# Shaping an antibody interface on a Methylobacterium DUF4476 protein

The target is a DUF4476 domain-containing protein from Methylobacterium, and the sequence used here may be just one domain of it. The binding site is mostly helical, pairing a stretch rich in alanines and acidic residues with a second stretch that carries a lysine, a methionine and a phenylalanine.

Target sequence: MAHYIKVVDGVVAVEQGGPDHLSKEEICGADAMQFVKAPPAVQAGFVQQSDGSFAPPPPPPAVANPTITSKADLFRRCTDQEAEAIEAALAAQPVRKRRLFETAQYISSDDPDFADLRAAAVKMFGADRAGELLAAS

The binder is an antibody Fv, numbered sequentially along each chain rather than by an antibody numbering scheme.

Starting design: VH: QVQLQQSGAELVKPGASVKLSCKASGYTFTNFDMYWVKQRPGQGLEWIGEIIPANGDTNFNEKFKSKATLTVDKSSSTAYMQLSSLTSEDSAVYYCTRFGLQMYWGQGTLVTVSA VL: DIQMTQSPASLSVSVGETVTITCRASENVRKLLAWYQQKQGKSPQLLVYAAKYLKDGVPSRFSGSGSGTQYSLKINSLQSEDFGSYYCQHFLQLPVTFGGGTKLEIK

In silico complex, binder last:
């Protein structure tokens, strides 16, 4: 069995097969010039490697779920000095971001409106302690 | 207890380079940023820059960007600052400081540039 | 860059007096300001962070205050161990900058 593939942008777009006695043109038709012979294990969707071989596409990267922290639990976890430092850092934020923080019941780790405040917490308290304060609740 | 132990005094000639070290203990090295500060005799304090030990990223005072190079060795919990093309203006005490809500300072390293 | 201007540059005082050191920022630093004490031959030591909060172990005779562009460090009832140099520093943005210092000397 002859096996042919058509590669588009480094990806196997089409595969064709047929008996060995048939020509490439008889198997692939008018577009035969766009096909090359390949092992039968090479399938549509395979990605061309730097060495010229074909491999299955990598699995999609895992999507991490955001960490959700209740604002009440954030402040329950703080010492009084940590809470006051958060207030100082919040006072440095633009009015819109301060208002969003003040009205929020929860803080999501992927919310860009809290990114600067999270960064300030990491710098003030260190990465482990900031992680403890902002852990899921 | 947080401690920052800096390398000993350096007496060097103009045009040379020097590499200063700052060994951290008493905390998780990668959790906090490291700052470097210059103090010339009888003068004030200047922030040179920072390094983030977790990933090696740096930010510099523009005044020192071509003068100083900051690196870390995570396995030994040690921060380094290299000063290049030394001149008499580089004669100073250099401090490492661990940035955070409570700042901690090394004891300082005196660098003297003399012909 | 944010400039920090300290006054006075030096001060000669007696034990028991009350001293105020001021620091002016060229821009609003939003209370992200620290005060340091440096004794002769020693590294700087944090006294006050975020304009008004004392580091643990700092005597209550020290107090910080201020907002916007004007900040003060006050030392009530000066003690002999308080002589040395004092610096303010903002950490609102990079580069962080220090005041020029205030040298506190025995009269």
């Amino acid at each position: 069995m002859a096996h042919y593939i058509k590669v588009v942008d480094g990806v196997v777009a089409v595969e064709q097969g047929g008996p060995d006695h048939l020509s490439k043109e008889e198997i692939c038709g008018a577009d035969a010039m766009q096909f090359v012979k390949a092992p039968p294990a090479v399938q549509a969707g395979f990605v061309q490697q730097s060495d010229g071989s074909f491999a299955p596409p990598p699995p999609p990267p895992a999507v991490a779920n955001p960490t959700i922290t209740s604002k009440a639990d954030l402040f329950r976890r703080c010492t009084d000095q940590e809470a006051e430092a958060i207030e100082a850092a919040l006072a440095a934020q633009p009015v819109r971001k301060r208002r969003l923080f003040e009205t929020a019941q929860y803080i999501s780790s992927d919310d860009p409106d809290f990114a600067d405040l999270r960064a300030a917490a990491v710098k003030m308290f260190g990465a482990d302690r900031a992680g403890e304060l902002l852990a899921a609740s | 207890q947080v401690q920052l132990q800096q390398s000993g005094a350096e007496l060097v000639k103009p045009g040379a380079s020097v590499k200063l070290s700052c060994k951290a203990s008493g905390y998780t090295f990668t959790n906090f940023d490291m700052y470097w500060v210059k103090q010339r005799p009888g003068q004030g304090l200047e922030w040179i820059g920072e390094i983030i030990p977790a990933n090696g990223d740096t930010n510099f005072n523009e005044k020192f960007k071509s003068k100083a190079t900051l690196t870390v060795d995570k396995s030994s919990s040690t921060a380094y600052m290299q000063l290049s093309s030394l001149t008499s203006e580089d004669s100073a005490v250099y401090y490492c400081t661990r940035f955070g809500l409570q700042m901690y300072w090394g004891q300082g390293t005196l660098v003297t540039v003399s012909a | 860059d944010i400039q920090m201007t300290q006054s006075p540059a030096s001060l000669s005082v007696s034990v028991g007096e009350t001293v105020t050191i001021t620091c002016r920022a060229s821009e609003n630093v939003r209370k992200l300001l620290a005060w340091y004490q440096q004794k002769q031959g020693k590294s700087p030591q944090l006294l006050v962070y975020a304009a008004k909060y004392l580091k643990d172990g700092v005597p209550s005779r020290f107090s910080g205050s201020g907002s916007g562009t004007q900040y003060s460090l006050k030392i009530n009832s000066l003690q002999s161990e308080d002589f040395g140099s004092y610096y303010c520093q903002h950490f609102l943005q990079l580069p962080v900058t220090f005041g020029g210092g205030t040298k506190l000397e025995i009269k």

All structures here are computed, so read every effect on binding as a prediction, not a measurement.

## The heavy-chain loops and the light-chain rim

The first design combines heavy-chain D33Y with light-chain R30Y, F91Y and Q93F. Heavy-chain Asp33 forms a salt bridge with target Lys123, light-chain Arg30 rests on target Ala92, and light-chain Phe91 and Gln93 have no consistent contact. Given these swaps, the variant is expected to far surpass the starting design in binding the target.

Heavy-chain Tyr33 now lies against Lys123, and the unchanged heavy-chain Tyr35 gains packing and a hydrogen bond with that lysine. Light-chain Tyr30 covers target Ala91 and Ala92, while Tyr91 and Phe93 still lack steady partners. Aromatic rings plausibly suit both the lysine's hydrocarbon stem and the flat alanine surface, though no single swap can take the credit. All four are carried forward in the best design so far.

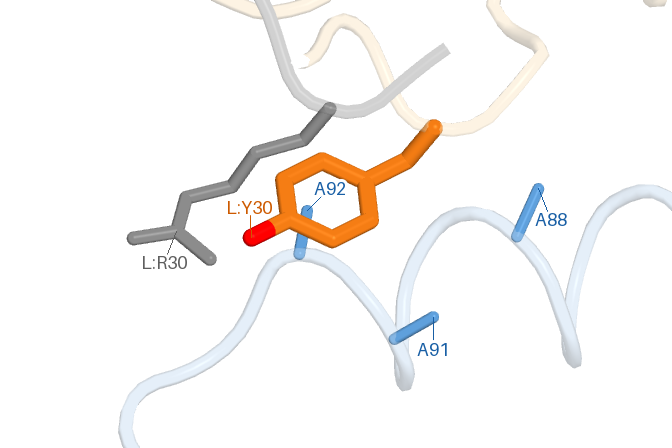
Light-chain R30Y beside target Ala88, Ala91 and Ala92, with the old side chain in gray, the new one in orange and target residues in blue. These views use one predicted model apiece and draw its polar contacts as dashes; the text follows the consensus of the predictions, so the two can differ.

Heavy-chain G100L adds a side chain in CDR-H3, where glycine only grazes target Lys123 and Met124. The predicted binding call is a large loss. The variant has no reliable placement on the target, perhaps because leucine crowds the loop or cannot adopt glycine's backbone angles.

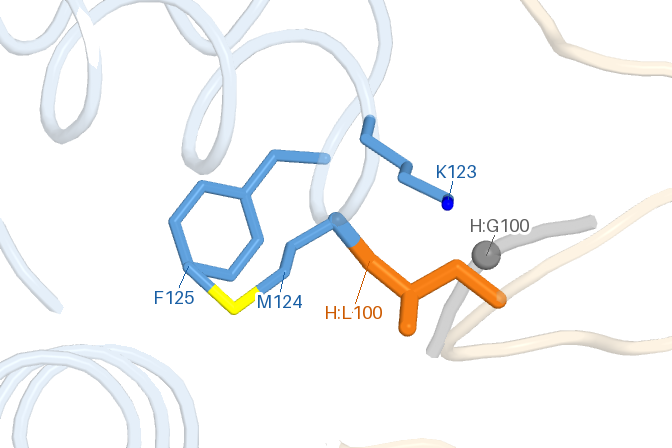
Heavy-chain G100L with target Lys123, Met124 and Phe125.

Next come heavy-chain N31Y and Y35H with light-chain Y30L and Y49L. Heavy-chain Asn31 packs and hydrogen-bonds with target Ala127 and Asp128, and Tyr35 holds Lys123. Light-chain Tyr30 covers Ala91 and Ala92, and Tyr49 leans on target Gln81. With these swaps, the binder's modeled hold loosens sharply. No dependable complex emerges, and with so many contacts disturbed together, the cause remains open.

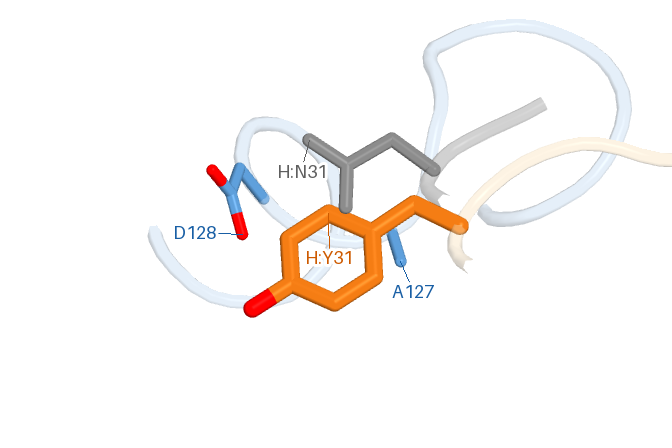
Heavy-chain N31Y with target Ala127 and Asp128.

Another design makes heavy-chain F32S, Y33D, F99Y and L101Y. Phe32 sits against target Phe125 and Gly126, while Tyr33 and Phe99 flank Lys123. Leu101 touches Phe125 and shares a backbone hydrogen bond with target Met124. Introduced into the best design so far, the set produces a large predicted loss in binding. The binding mode becomes uncertain. Removing two rings while enlarging two other side chains may spoil the fit, but these effects cannot be separated.

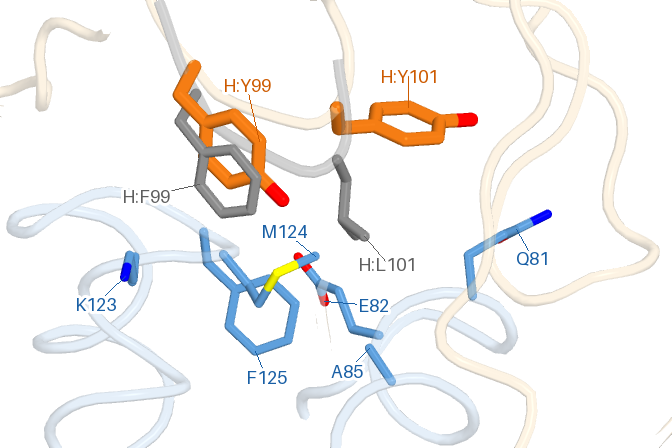
Heavy-chain L101Y and F99Y with target Gln81, Ala85, Lys123, Met124 and Phe125.

## Light-chain Tyr49 and the CDR-H3 loop

Light-chain Y49L, tried alone, replaces the framework tyrosine that leans on target Gln81. Given this swap, the variant is expected to fall far short of the best design so far. Leucine scarcely reaches Gln81, and across the interface heavy-chain Tyr35 loses its packing and hydrogen bond with Lys123. The tyrosine may therefore help set the angle of the whole Fv. This swap alone could account for the earlier loss in the combination containing it.

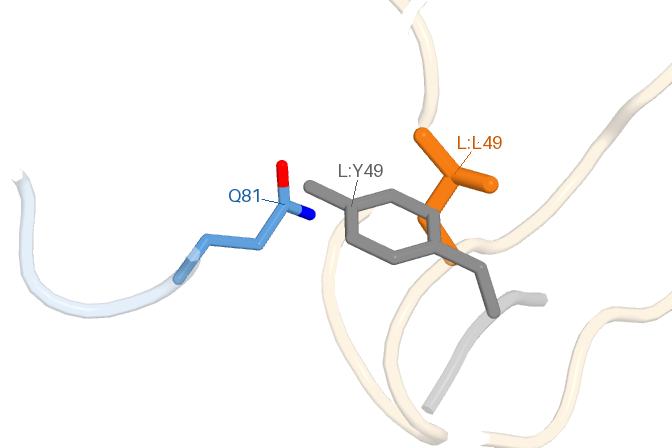
Light-chain Y49L with target Gln81.

Heavy-chain L101A now joins light-chain Y30A, Y49L and Y53R. Heavy-chain Leu101 contacts Met124 and Phe125, and light-chain Tyr30 and Tyr49 cover the alanine patch and Gln81, respectively. Light-chain Tyr53 packs against target Gln81 and Glu84 and hydrogen-bonds to the latter. The computed binding call is a large loss, with no trustworthy pose. The alanines strip away packing surface, but Y49L is already costly alone, so the other swaps cannot be judged.

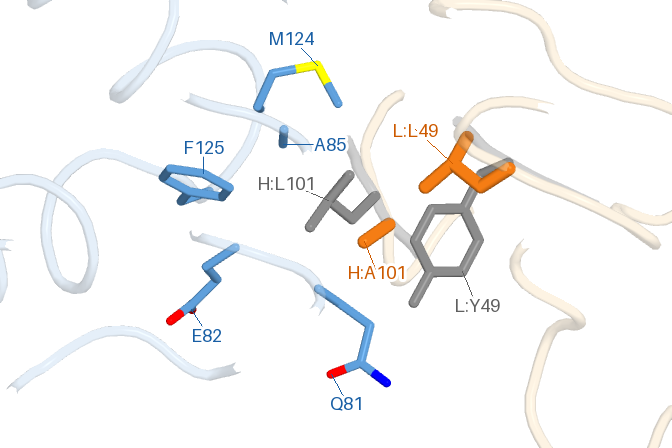
Heavy-chain L101A and light-chain Y49L with target Gln81, Ala85, Met124 and Phe125.

Heavy-chain L101P alters the residue that bonds backbone to backbone with Met124 and touches Phe125. With proline here, the predicted hold loosens, though less drastically than in the preceding losses. Proline still meets Phe125, but the hydrogen bond disappears, likely because proline has no amide hydrogen to donate. Heavy-chain Asn31 also loses its packing with Asp128, as does heavy-chain Phe32 with Phe125, suggesting that the change spreads to the neighboring loop.

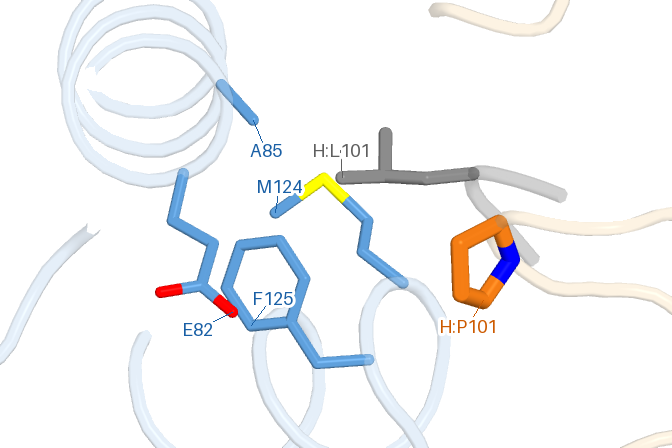
Heavy-chain L101P with target Glu82, Ala85, Met124 and Phe125.

Heavy-chain G100N puts a modest polar side chain on the glycine that skims Lys123 and Met124. Introduced into the best design so far, it produces a steep drop in predicted binding and leaves the pose unresolved. Since greasy leucine and polar asparagine fare alike, the position probably needs glycine's small size or backbone freedom.

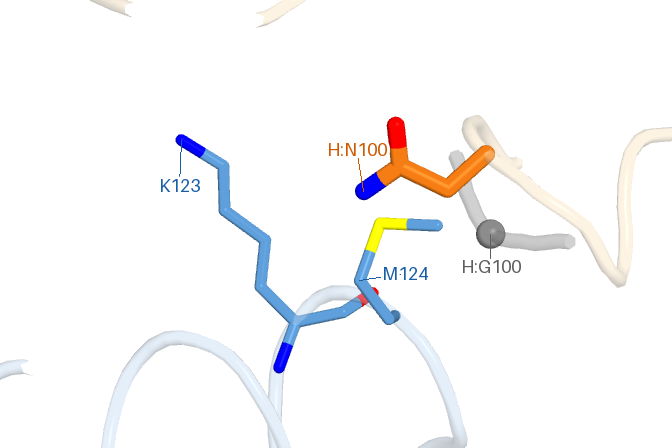
Heavy-chain G100N with target Lys123 and Met124.

The next design groups heavy-chain F99Y and G100N with light-chain Y30V and L94I. Heavy-chain Phe99 presses on Lys123, Gly100 and light-chain Leu94 only brush it, and light-chain Tyr30 covers Ala91 and Ala92. Given these swaps, the variant is expected to bind far less well than the best design so far. Its placement is unreliable. G100N could be enough to explain this, so little is learned about its companions.

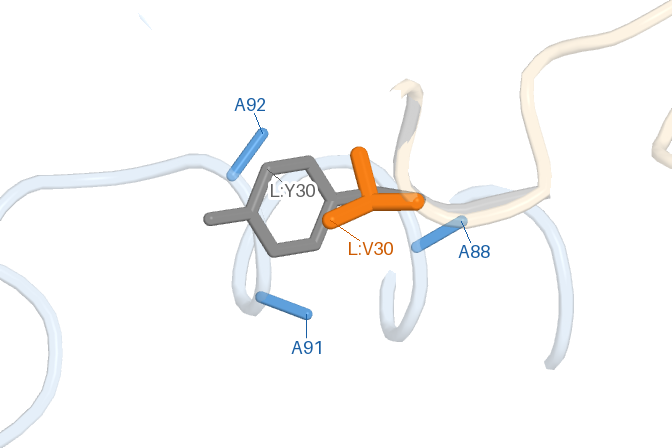
Light-chain Y30V with target Ala88, Ala91 and Ala92.

## Around target Lys123

Heavy-chain Y33K exchanges a ring lying against Lys123 for another lysine. The predicted binding call is a large loss. No convincing complex forms in the model, plausibly because the swap removes a flat packing surface and brings two positive charges together.

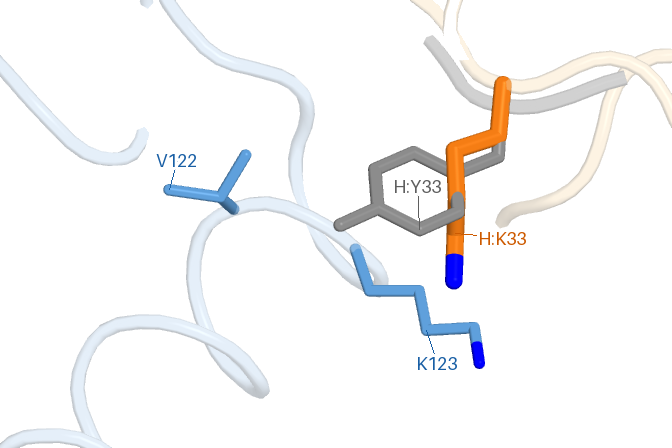
Heavy-chain Y33K with target Val122 and Lys123.

Heavy-chain F99L replaces another ring that presses on Lys123, keeping the position hydrophobic. With leucine, the computed hold loosens greatly, and the binder has no well-defined pose. Hydrophobicity alone seems insufficient. Phenylalanine's broad face may fill the space better, and aromatic rings can also interact favorably with a nearby positive charge.

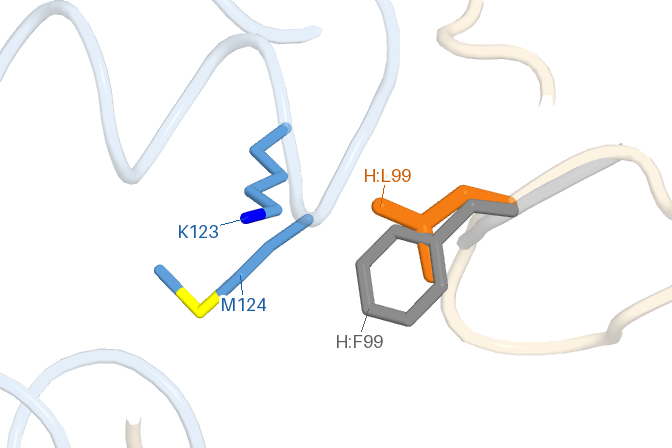
Heavy-chain F99L with target Lys123 and Met124.

Heavy-chain E50I changes the CDR-H2 glutamate that forms a salt bridge with Lys123. Introduced into the best design so far, it produces a large loss in predicted binding, with no credible placement. Isoleucine cannot balance the lysine's charge, which probably becomes costly to bury without an acidic partner.

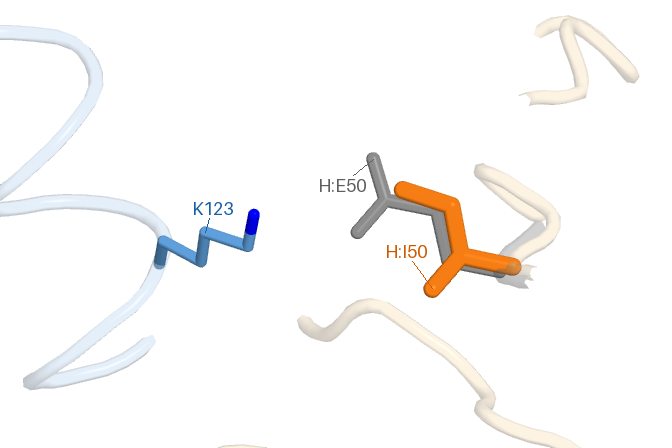
Heavy-chain E50I with target Lys123.

Heavy-chain Y33A and F99L are next paired with light-chain Y30Q and L94I. Heavy-chain Tyr33 and Phe99 flank Lys123, light-chain Leu94 grazes it, and light-chain Tyr30 rests on the alanine patch. Given this set, the variant is expected to fall well short of the best design so far. The pose is again uncertain. Two rings leave the lysine's surroundings, although F99L by itself already gives a large loss.

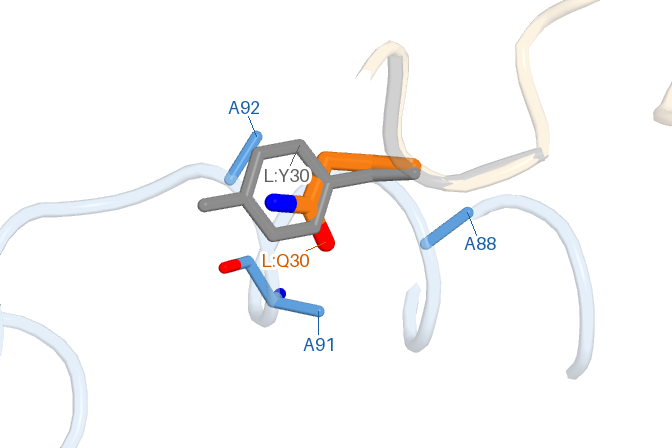
Light-chain Y30Q with target Ala88, Ala91 and Ala92.

Another design combines heavy-chain E50D with light-chain Y49H, K52R and Y91F. Heavy-chain Glu50 pairs with Lys123. In the light chain, Tyr49 touches Gln81, Lys52 barely reaches Glu84, and Tyr91 has no steady partner. The modeled binding call is a large loss, without a dependable pose. The swaps look conservative, yet aspartate may be too short for the salt bridge, or histidine too small to stand in for Tyr49. Neither possibility is isolated.

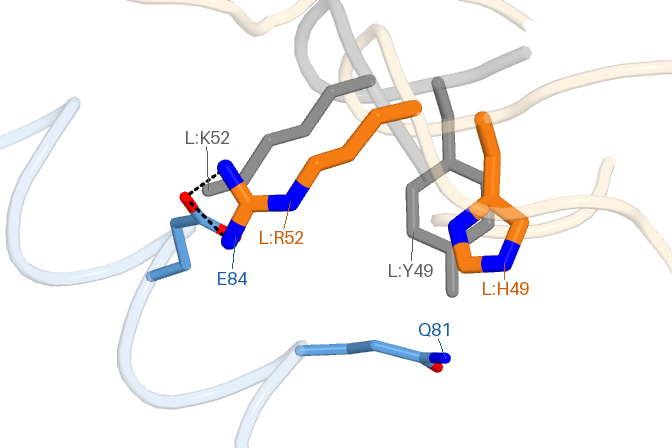
Light-chain Y49H and K52R with target Gln81 and Glu84.

Light-chain L94D places an acid in CDR-L3, where leucine only brushes Lys123. With this swap, the binder's predicted hold tightens greatly. Asp94 forms a salt bridge with Lys123, joining heavy-chain Glu50. Light-chain Leu32 also gains contact with target Ala85, while heavy-chain Leu101 gives up its packing with Phe125. The likely benefit is that a marginal hydrophobic contact becomes a complementary charge pair. L94D is carried forward, making this the best design so far.

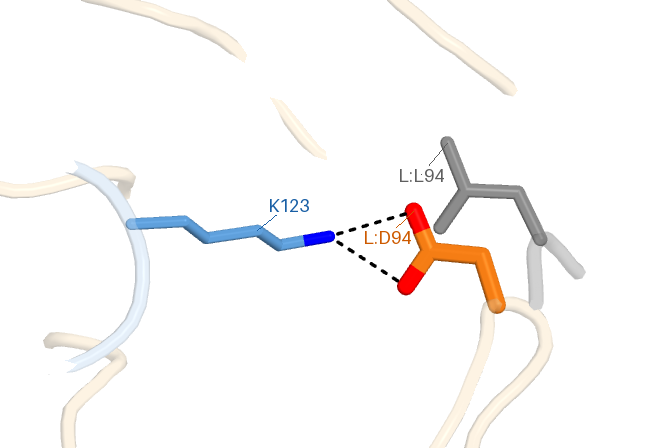
Light-chain L94D with target Lys123.

## The flanking helical surfaces

Heavy-chain F32Y, E50R and L101I are tried with light-chain Y53S. Heavy-chain Phe32 contacts Phe125 and Gly126, Glu50 pairs with Lys123, and Leu101 now touches Gln81 and Met124, keeping its backbone bond. Light-chain Tyr53 engages Gln81 and Glu84. Introduced into the best design so far, the swaps produce a large predicted loss in binding, and the pose becomes unreliable. Reversing the charge beside Lys123 is a natural suspect, given E50I, but the other swaps may contribute.

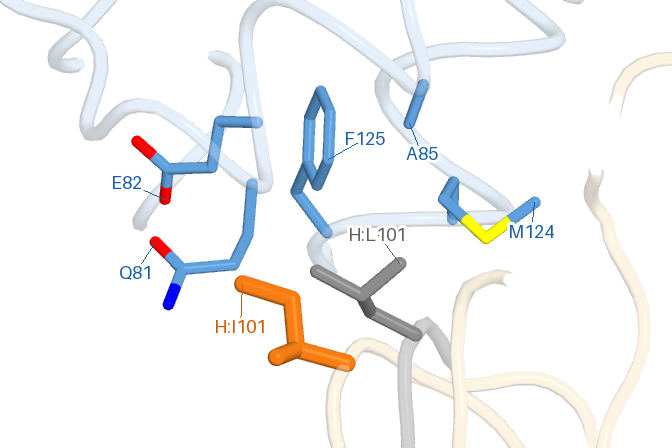
Heavy-chain L101I with target Gln81, Ala85, Met124 and Phe125.

Light-chain Y30L replaces the tyrosine that by now spans target Ala88, Ala91 and Ala92. Given this swap, the variant is expected to roughly equal the best design so far in binding the target. Leucine covers the same alanines, suggesting that this patch needs nonpolar coverage more than a ring or hydroxyl. With no clear gain, Tyr30 stays.

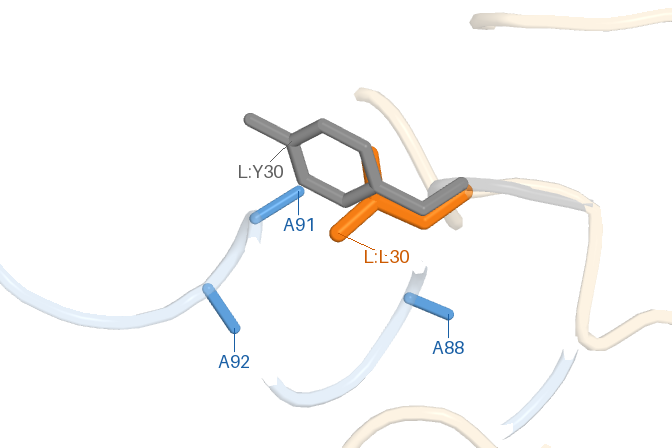
Light-chain Y30L with target Ala88, Ala91 and Ala92.

## What the target wants from a binder

The best design overall carries heavy-chain D33Y and light-chain R30Y, F91Y, Q93F and L94D. It is predicted to bind far better than the start, and its modeled interface is confident.

Final design: VH: QVQLQQSGAELVKPGASVKLSCKASGYTFTNFYMYWVKQRPGQGLEWIGEIIPANGDTNFNEKFKSKATLTVDKSSSTAYMQLSSLTSEDSAVYYCTRFGLQMYWGQGTLVTVSA VL: DIQMTQSPASLSVSVGETVTITCRASENVYKLLAWYQQKQGKSPQLLVYAAKYLKDGVPSRFSGSGSGTQYSLKINSLQSEDFGSYYCQHYLFDPVTFGGGTKLEIK

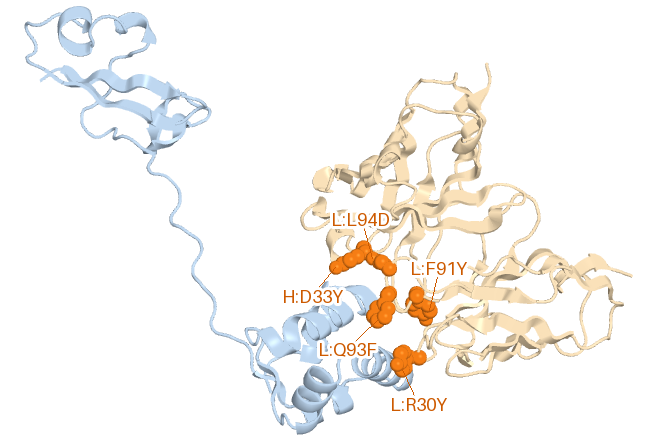
The whole final complex, with the target in pale blue, the binder in pale orange and side chains that differ from the start as orange spheres.

Above all, the predictions favor surrounding target Lys123 with acids and aromatic rings. Heavy-chain Glu50 and light-chain Asp94 supply the charge, while heavy-chain Tyr33, Tyr35 and Phe99 supply the packing. Beside them, the models prefer glycine at heavy-chain position 100 and a residue at 101 that can keep the backbone hydrogen bond to target Met124. Heavy-chain Asn31 and Phe32 cover the target from Phe125 to Asp128, though neither is tested alone.

On the other stretch, the predictions favor light-chain Tyr49 against Gln81 and either tyrosine or leucine at light-chain position 30 over the alanines. In the final model, light-chain Lys52 and Tyr53 engage Glu84, Tyr91 meets Met124, and Leu32, Leu92 and Phe93 extend the alanine coverage, but their individual worth is unknown.

The predictions argue against adding positive charge or removing Glu50 near Lys123, trading heavy-chain Phe99 or light-chain Tyr49 for leucine, enlarging heavy-chain Gly100, and placing proline at heavy-chain position 101.